A nanobody against the acidic, helical face of a DUF47 family protein

The surface addressed here is mostly helix, and its chemistry is mixed. Acidic side chains stand near a basic one, polar groups lie between them, and greasy patches sit close by. A binder has to cover the greasy parts while giving the charges suitable partners. The target is a DUF47 family protein from Euryarchaeota, and the sequence used may be only one domain of it. The binder is a nanobody of 114 residues. Structures and outcomes alike are computed: each verdict reports how a prediction model sees the interface, and none comes from a laboratory measurement.

Target sequence: MRCTICMVTASAVLEFLGKLVPGYDYRSKMSRLNTDRSVREKLVRELRKSATNLKEVSDLAYRDGRREVVDHIKDVLKGIDLFTVEIEGAPFGQSPLLKTDNVSDDDIDHMIEFDRQLALSLEIITKTSELVYEHVLKGETSDIVMQVRKVKKELDLMKNTFSDRLDYFMKR
Starting nanobody: QVQLVESGGGLVQVGGSLRLSCVVSGSTSRIRSMGWYRQAPGKRREMVADILNDIIFEYAGSVKGRFTISRDNAKKTSYLQMNNVKPEDTGVYYCRLFGSRLYWGQGTQVTVSS

Modelled complex:
């Protein structure tokens, strides 16, 4: 098994890719399609986990009369729903870059860098959503709206990164 | 059109220090990562240090504790401080930027002599 991301100075982002997408490898033609599929599946799965946490926060905020919190969470949940549909509906298996026998080191670097960016955004969304959930459970009221806005901002950045990634994979 | 210009390369004695700079010019939307790669003759280009979204700092194991990457967003500049250099640090050092695409600089030669 080849590891395309093997660093002594581990980051949570790179460890995330290596642990949660087994066989992560864009160098081998056989592995490139599987890696792309696995990355996409991982994105959807983790976003849905965050949506579950945020939906519970919304329910609790609704019971407490926190209409502003509920409204902001609804925006995020709608964004997650739309983005997960976008990921699942994006062209798969049609990429010339994933099917070629001759992939450059630059192409591999691009594919990995897009995934690093998506993984970072996903980690930020996940951790911020967990923080919001914990604060609401403790009855903590400050900065919840700000934290939910942070999730929305990061989701929008993640959407742009995925769009750029798809464009790159489909060039030719 | 984005351009990356490295400077600060040259000859340095074993155990010495050198500071590389990379200035970004041209229009780019958002810099998502910025880092330094190097290539020795006959070898593949390898990551030396990288800053991911100003949050995650990564280093190759061979340079950890000796090299430090930093970034000045106001000047659109990345720095690589190279301390206690070794002969194996010799090579061409390339600045790398990721926004919507990867961009590479032209490279700057670093030669470590005894």
């Amino acid at each position: 098994m080849r590891c395309t991301i093997c660093m002594v100075t581990a980051s949570a982002v790179l460890e995330f890719l290596g642990k949660l997408v087994p066989g992560y490898d864009y160098r081998s033609k056989m592995s490139r399609l599987n890696t792309d599929r696995s990355v996409r599946e991982k994105l959807v799965r983790e976003l849905r986990k965050s949506a579950t946490n945020l939906k519970e926060v919304s329910d609790l905020a609704y019971r407490d009369g926190r209409r502003e919190v509920v409204d902001h969470i609804k925006d995020v949940l709608k964004g997650i729903d739309l983005f997960t549909v976008e990921i699942e509906g994006a062209p798969f298996g049609q990429s010339p870059l994933l099917k070629t026998d001759n992939v450059s080191d630059d192409d591999i670097d691009h594919m990995i860098e897009f995934d690093r960016q998506l993984a970072l955004s996903l980690e930020i969304i996940t951790k911020t959503s967990e923080l919001v959930y914990e604060h609401v459970l403790k009855g903590e009221t400050s900065d919840i709206v700000m934290q939910v806005r942070k999730v929305k901002k990061e989701l929008d950045l993640m959407k742009n990164t995925f769009s750029d990634r798809l464009d790159y994979f489909m060039k030719r | 059109q984005v351009q990356l210009v490295e400077s600060g390369g040259g000859l340095v004695q074993v155990g010495g220090s050198l500071r590389l700079s990379c200035v970004v010019s041209g229009s780019t939307s958002r810099i998502r990562s910025m880092g330094w790669y190097r290539q020795a003759p006959g070898k593949r280009r390898e990551m030396v240090a990288d800053i991911l979204n100003d949050i995650i700092f990564e280093y190759a194991g061979s340079v950890k504790g000796r090299f430090t990457i930093s970034r000045d967003n106001a000047k659109k500049t990345s720095y690589l401080q190279m301390n206690n250099v070794k002969p194996e640090d010799t090579g061409v050092y390339y600045c790398r930027l990721f926004g919507s695409r990867l961009y590479w600089g032209q490279g700057t030669q670093v030669t470590v002599s005894s």

Residues are numbered sequentially along each chain. In the starting model, the first binding loop (CDR1) places the nanobody's Arg32 in a salt bridge with target Asp164, while Arg30 lies against target Leu157. In CDR2, Asp50 and Glu58 both pair with target Arg116, and Leu52 covers target Val13 and Leu120. In CDR3, Arg96 pairs with target Glu113, Phe98 rests on target Glu113, Phe114 and Gln117, and Leu102 sits against target Asp109 and His110. This is the first template.

The first round changes asparagine 53 to tyrosine, in CDR2. The change is predicted to be deleterious, and the template stays. Asn53 touches target Leu120; Tyr53 instead lies on target Gln117 and hydrogen-bonds to it. Giving up the greasy Leu120 contact may cost more than the new polar one returns.

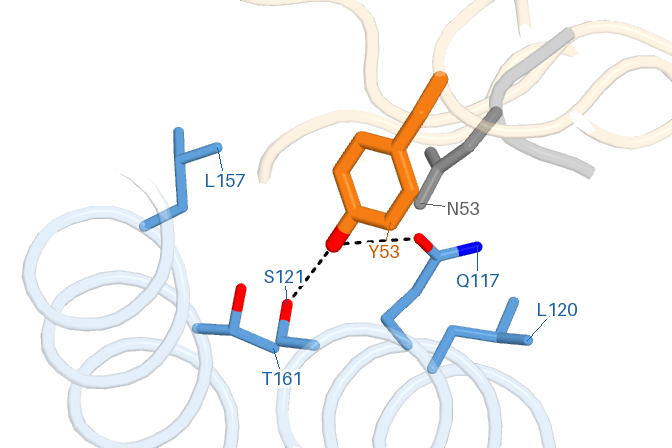
Asparagine 53 to tyrosine, old side chain gray and new one orange, with target residues Gln117, Leu120, Ser121, Leu157 and Thr161 in blue. In every panel, a dashed line is a polar contact in that particular model; a bond that most other predictions lack is treated as absent in the text.

Two changes come together in the following round: arginine 30 to lysine in CDR1 and phenylalanine 98 to proline in CDR3. The pair is computed to be strongly unfavorable, so neither is kept. The model no longer settles on a reliable placement, which leaves no new contacts to read. Proline lacks the aromatic ring that Phe98 lays on the target, a plausible source of trouble, but this round cannot separate the two changes.

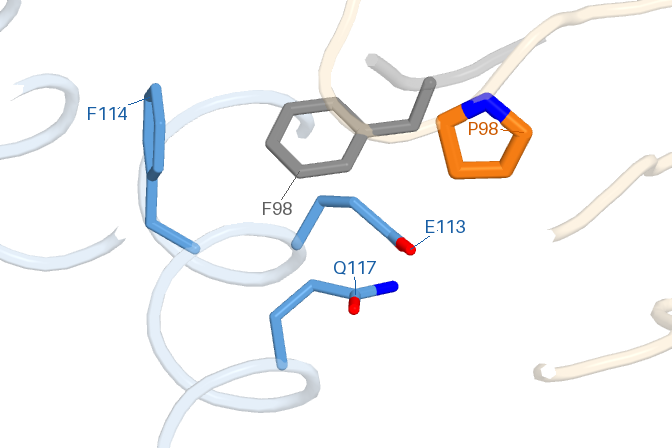
Phenylalanine 98 to proline, laid onto the earlier design's pose, with target residues Glu113, Phe114 and Gln117.

The next round takes phenylalanine 98 to isoleucine, alone. Predicted affinity is much lower, and the template is unchanged. Again the model gives no dependable placement. Isoleucine is greasy but not aromatic, so greasiness by itself does not seem to replace the ring over target Glu113, Phe114 and Gln117.

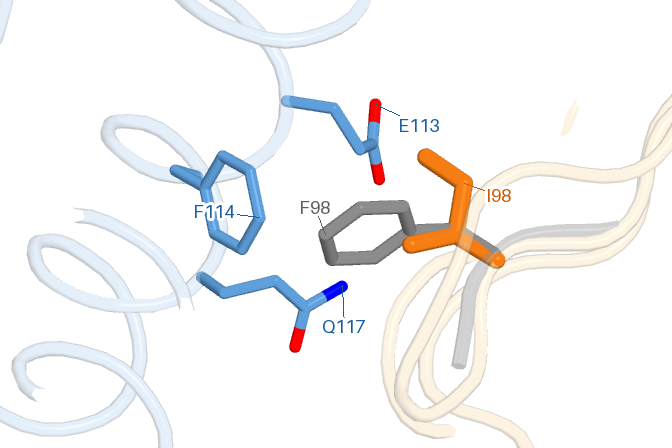
Phenylalanine 98 to isoleucine, laid onto the earlier design's pose, with target residues Glu113, Phe114 and Gln117.

In CDR1, serine 33 is changed to glycine. This is expected to hurt, and serine is retained. Ser33 makes only slight contact with target Glu113 and Gln117; Gly33 makes no lasting contact, and the whole binder shifts its placement. Losing a small polar side chain may contribute, though such light contacts do not fully explain the result.

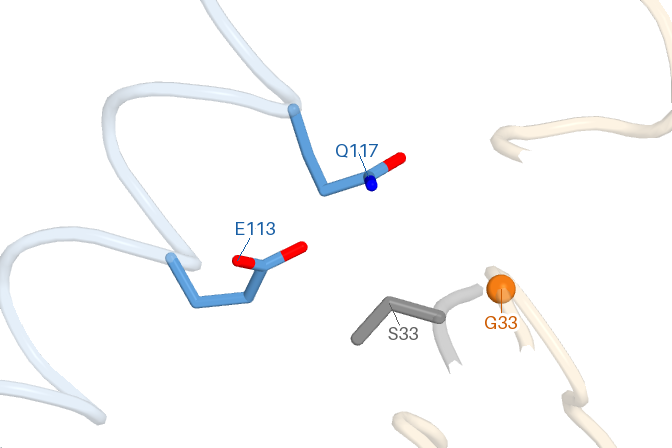
Serine 33 to glycine, with target residues Glu113 and Gln117.

Another round changes arginine 96 to tryptophan, in CDR3. The change is computed to be unfavorable and is not carried forward. Trp96 still rests on target Glu113, but the salt bridge is gone and the pose moves. The nanobody's Arg44 now reaches target Met7, and its Arg101 reaches target His110. A likely reason for the loss is that tryptophan has no positive charge to offer the acidic Glu113.

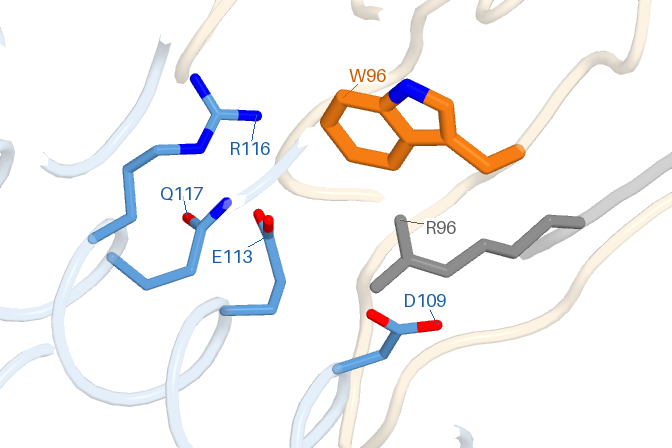
Arginine 96 to tryptophan, with target residues Asp109, Glu113, Arg116 and Gln117.

Threonine 28 to valine, in CDR1, is the change in this round. It is predicted to be beneficial and enters the template. Neither the old nor the new side chain has a lasting contact with the target, so the contacts do not explain the gain.

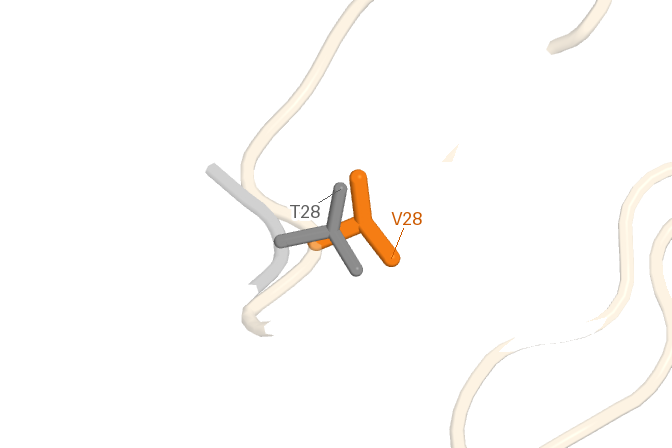
Threonine 28 to valine, at a position with no target residue close enough to be drawn.

Position 53 is revisited with asparagine 53 to arginine. Predicted affinity is higher, and the change joins the template. In the current model Asn53 hydrogen-bonds to target Gln117 and touches target Leu120. Arg53 keeps contact with both residues, though without the hydrogen bond to Gln117, and adds a hydrogen bond to target Ser121 and a salt bridge with target Glu154. Its long, positively charged side chain probably suits a site that offers an acid beyond the greasy patch.

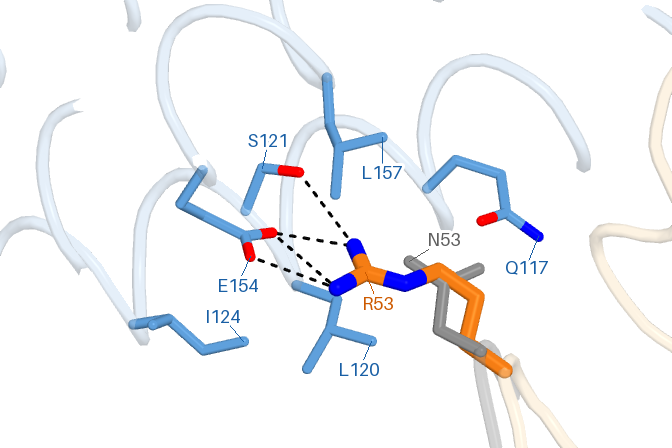
Asparagine 53 to arginine, with target residues Gln117, Leu120, Ser121, Ile124, Glu154 and Leu157.

Leucine 52 to glycine and arginine 53 to histidine are tried together. The combination is expected to hurt badly, and the template stands. Leu52 had covered target Val13, Arg116 and Leu120, and Arg53 had held target Glu154; Gly52 and His53 keep no lasting contact. The pose shifts, and Arg32 loses its backbone hydrogen bond to target Gln117. Removing a greasy side chain and a long charged one together plausibly strips this part of the interface, but the shares cannot be divided.

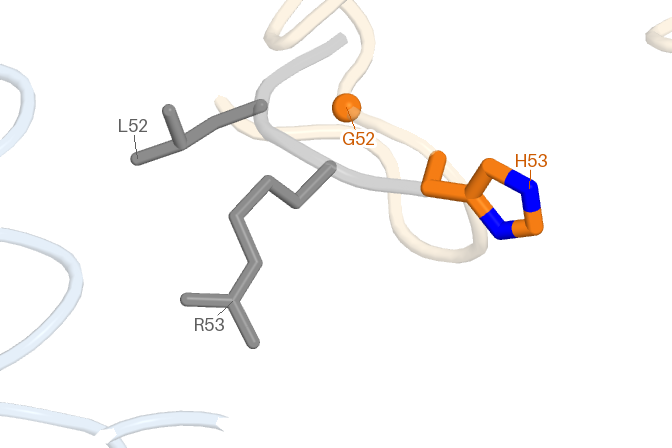
Leucine 52 to glycine and arginine 53 to histidine, with the old binder laid onto the new pose and no target residue close enough to be drawn.

The next pair is arginine 32 to glutamine and phenylalanine 98 to tryptophan. Together they are predicted to be deleterious, and both are dropped. Trp98 keeps all of the phenylalanine's contacts and adds target His110. Gln32, by contrast, only grazes target Gln117, Leu157 and Thr161, without the salt bridge to target Asp164. The missing charge at position 32 may be the problem, yet the tryptophan cannot be cleared on this evidence.

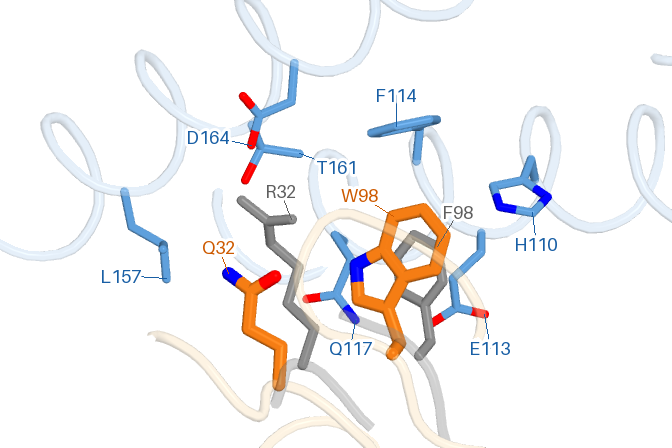
Arginine 32 to glutamine and phenylalanine 98 to tryptophan, with target residues His110, Glu113, Phe114, Gln117, Leu157, Thr161 and Asp164.

Arginine 32 to serine is then tested alone. It is computed to be unfavorable, so Arg32 remains. Ser32 keeps contact with target Gln117 and hydrogen-bonds to it, but no longer reaches target Thr161 or Asp164. The pose also shifts, bringing Arg53 against target Leu157 and Phe98 against target His110. Serine is short and uncharged, so losing the pairing with Asp164 is a reasonable explanation.

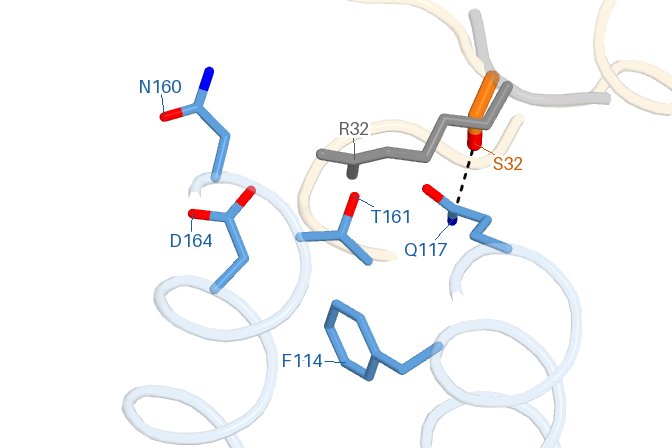
Arginine 32 to serine, with target residues Phe114, Gln117, Asn160, Thr161 and Asp164.

In CDR3, serine 100 to lysine and leucine 102 to isoleucine are made together. The pair is predicted to be beneficial, and both changes enter the template. Ser100 had only light contact with the target, whereas Lys100 lies against target Asp164. Ile102 keeps the contacts with target Asp109 and His110, including the backbone hydrogen bond to His110, and adds Glu113. A positive charge beside Asp164 is a plausible help, but the gain belongs to the pair.

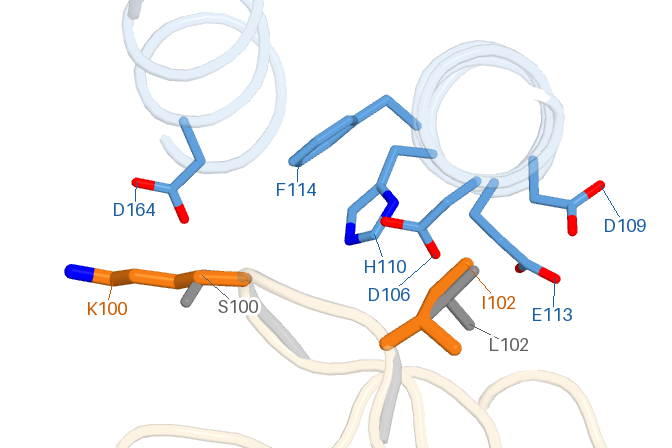
Serine 100 to lysine and leucine 102 to isoleucine, with target residues Asp106, Asp109, His110, Glu113, Phe114 and Asp164.

Glutamate 58 to leucine, in CDR2, comes next. It is predicted to be neutral, and the template is kept. Glu58 now lies on target Ser11 and Ala12, its side chain hydrogen-bonding to the backbone of Ala12. Leu58 gives this up and rests on target Ala10. The new greasy contact may roughly offset the lost polar one.

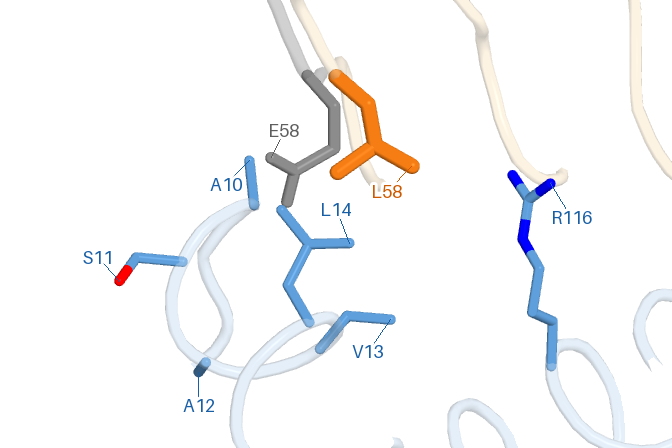
Glutamate 58 to leucine, with target residues Ala10, Ser11, Ala12, Val13, Leu14 and Arg116.

Phenylalanine 98 to lysine puts a charge at the centre of CDR3. Predicted affinity is far lower, and phenylalanine stays. Lys98 still touches target Glu113 but loses Phe114 and Gln117, while Arg32 loses several of its own contacts. An opposite charge near Glu113 does not appear to make up for the missing aromatic ring.

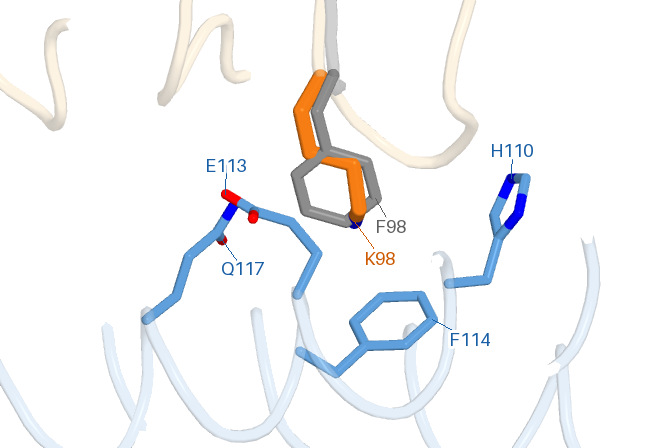
Phenylalanine 98 to lysine, with target residues His110, Glu113, Phe114 and Gln117.

Aspartate 50 to glycine removes a charged side chain from CDR2. The outcome is predicted to be neutral, and the template does not change. The salt bridge with target Arg116 disappears, while the nanobody's Ile55 and Ile56 gain contacts with target Ile5, Val8 and Thr9. These greasy contacts may compensate for the lost charge pair.

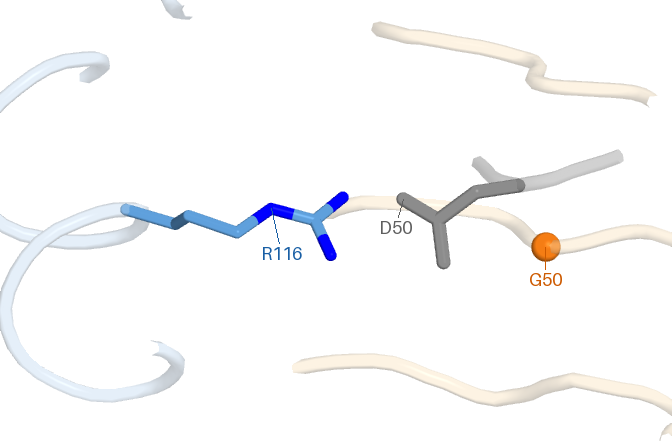
Aspartate 50 to glycine, with target residue Arg116.

Glutamate 58 to tryptophan tests a large aromatic side chain at the edge of CDR2. It is computed to make essentially no difference, and glutamate remains. Trp58 leaves target Ser11 and Ala12 for Met7, Phe16 and Arg116. One set of contacts seems simply to be exchanged for another.

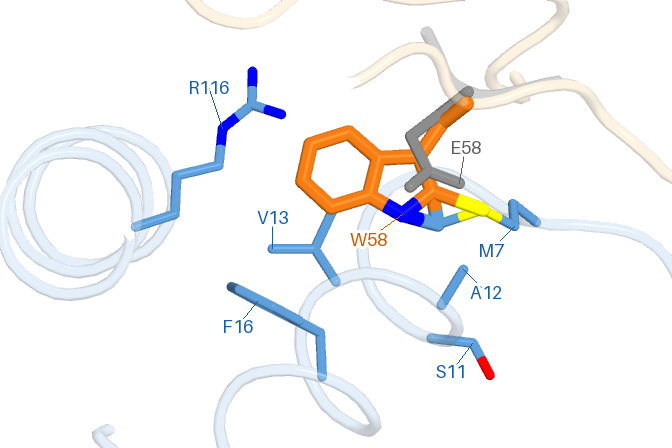
Glutamate 58 to tryptophan, with target residues Met7, Ser11, Ala12, Val13, Phe16 and Arg116.

Aspartate 50 to phenylalanine is combined with glutamate 58 to proline. The pair is expected to hurt, and neither change is adopted. Phe50 and Pro58 make only glancing contact with the target, and Arg53 loses its contact with target Gln117 and its hydrogen bond to Ser121. That disturbance of a neighbour may matter, since losing the Asp50 salt bridge was tolerated with glycine. The two changes remain unseparated.

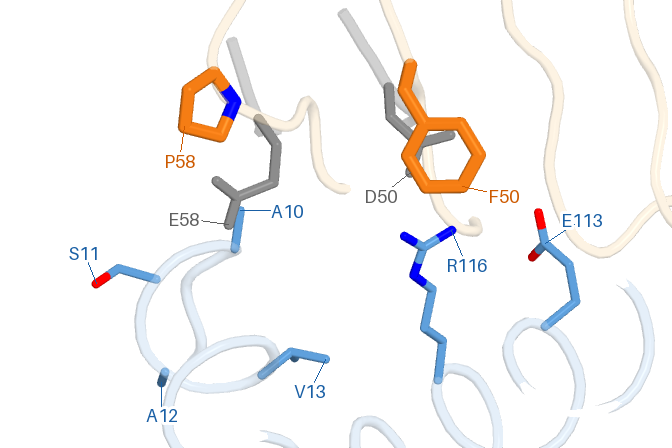
Aspartate 50 to phenylalanine and glutamate 58 to proline, with target residues Ala10, Ser11, Ala12, Val13, Glu113 and Arg116.

Glutamate 58 to aspartate keeps the charge but shortens the side chain. It is predicted to be neutral, leaving the template as it is. Asp58 rests on target Ala10 and Ser11, without the hydrogen bond to Ala12. That bond is probably not decisive here.

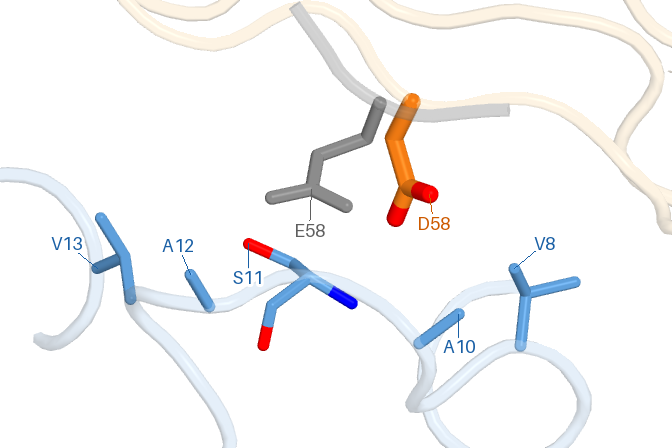
Glutamate 58 to aspartate, with target residues Val8, Ala10, Ser11, Ala12 and Val13.

The best design overall is therefore the template carrying valine 28, arginine 53, lysine 100 and isoleucine 102. Its predicted affinity is much higher than that of the starting nanobody, and its modelled interface is confident.

Final nanobody: QVQLVESGGGLVQVGGSLRLSCVVSGSVSRIRSMGWYRQAPGKRREMVADILRDIIFEYAGSVKGRFTISRDNAKKTSYLQMNNVKPEDTGVYYCRLFGKRIYWGQGTQVTVSS

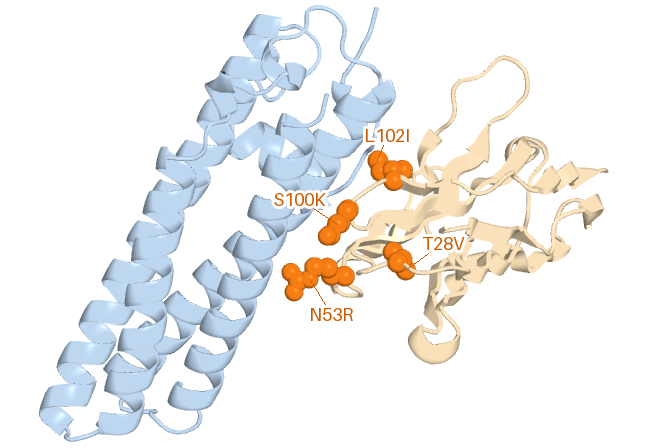
The whole final complex, target pale blue and binder pale orange, with the side chains that differ from the start shown as orange spheres.

For this target, the predictions favor a nanobody that sets an aromatic ring among matched charges. Position 98 is the clearest case: keep phenylalanine over target Glu113, Phe114 and Gln117, and avoid isoleucine or lysine. Proline and tryptophan also fared poorly, but only alongside other changes.

Around that ring, the predictions favor arginine at 32 facing Asp164, at 96 facing Glu113, and at 53 reaching Glu154 while still covering Leu120. Uncharged replacements at 32 and 96 did worse, as did tyrosine at 53. Serine is preferred to glycine at 33. Leucine 52 covers Val13 and Leu120 and looks worth keeping, although its loss was tested only together with a change at 53. Lysine 100 and isoleucine 102 are favored as a pair, and valine 28 is favored for reasons the contacts do not show.

Positions 50 and 58 appear more forgiving. Glycine is tolerated at 50, and leucine, tryptophan or aspartate at 58, but phenylalanine 50 with proline 58 is best avoided.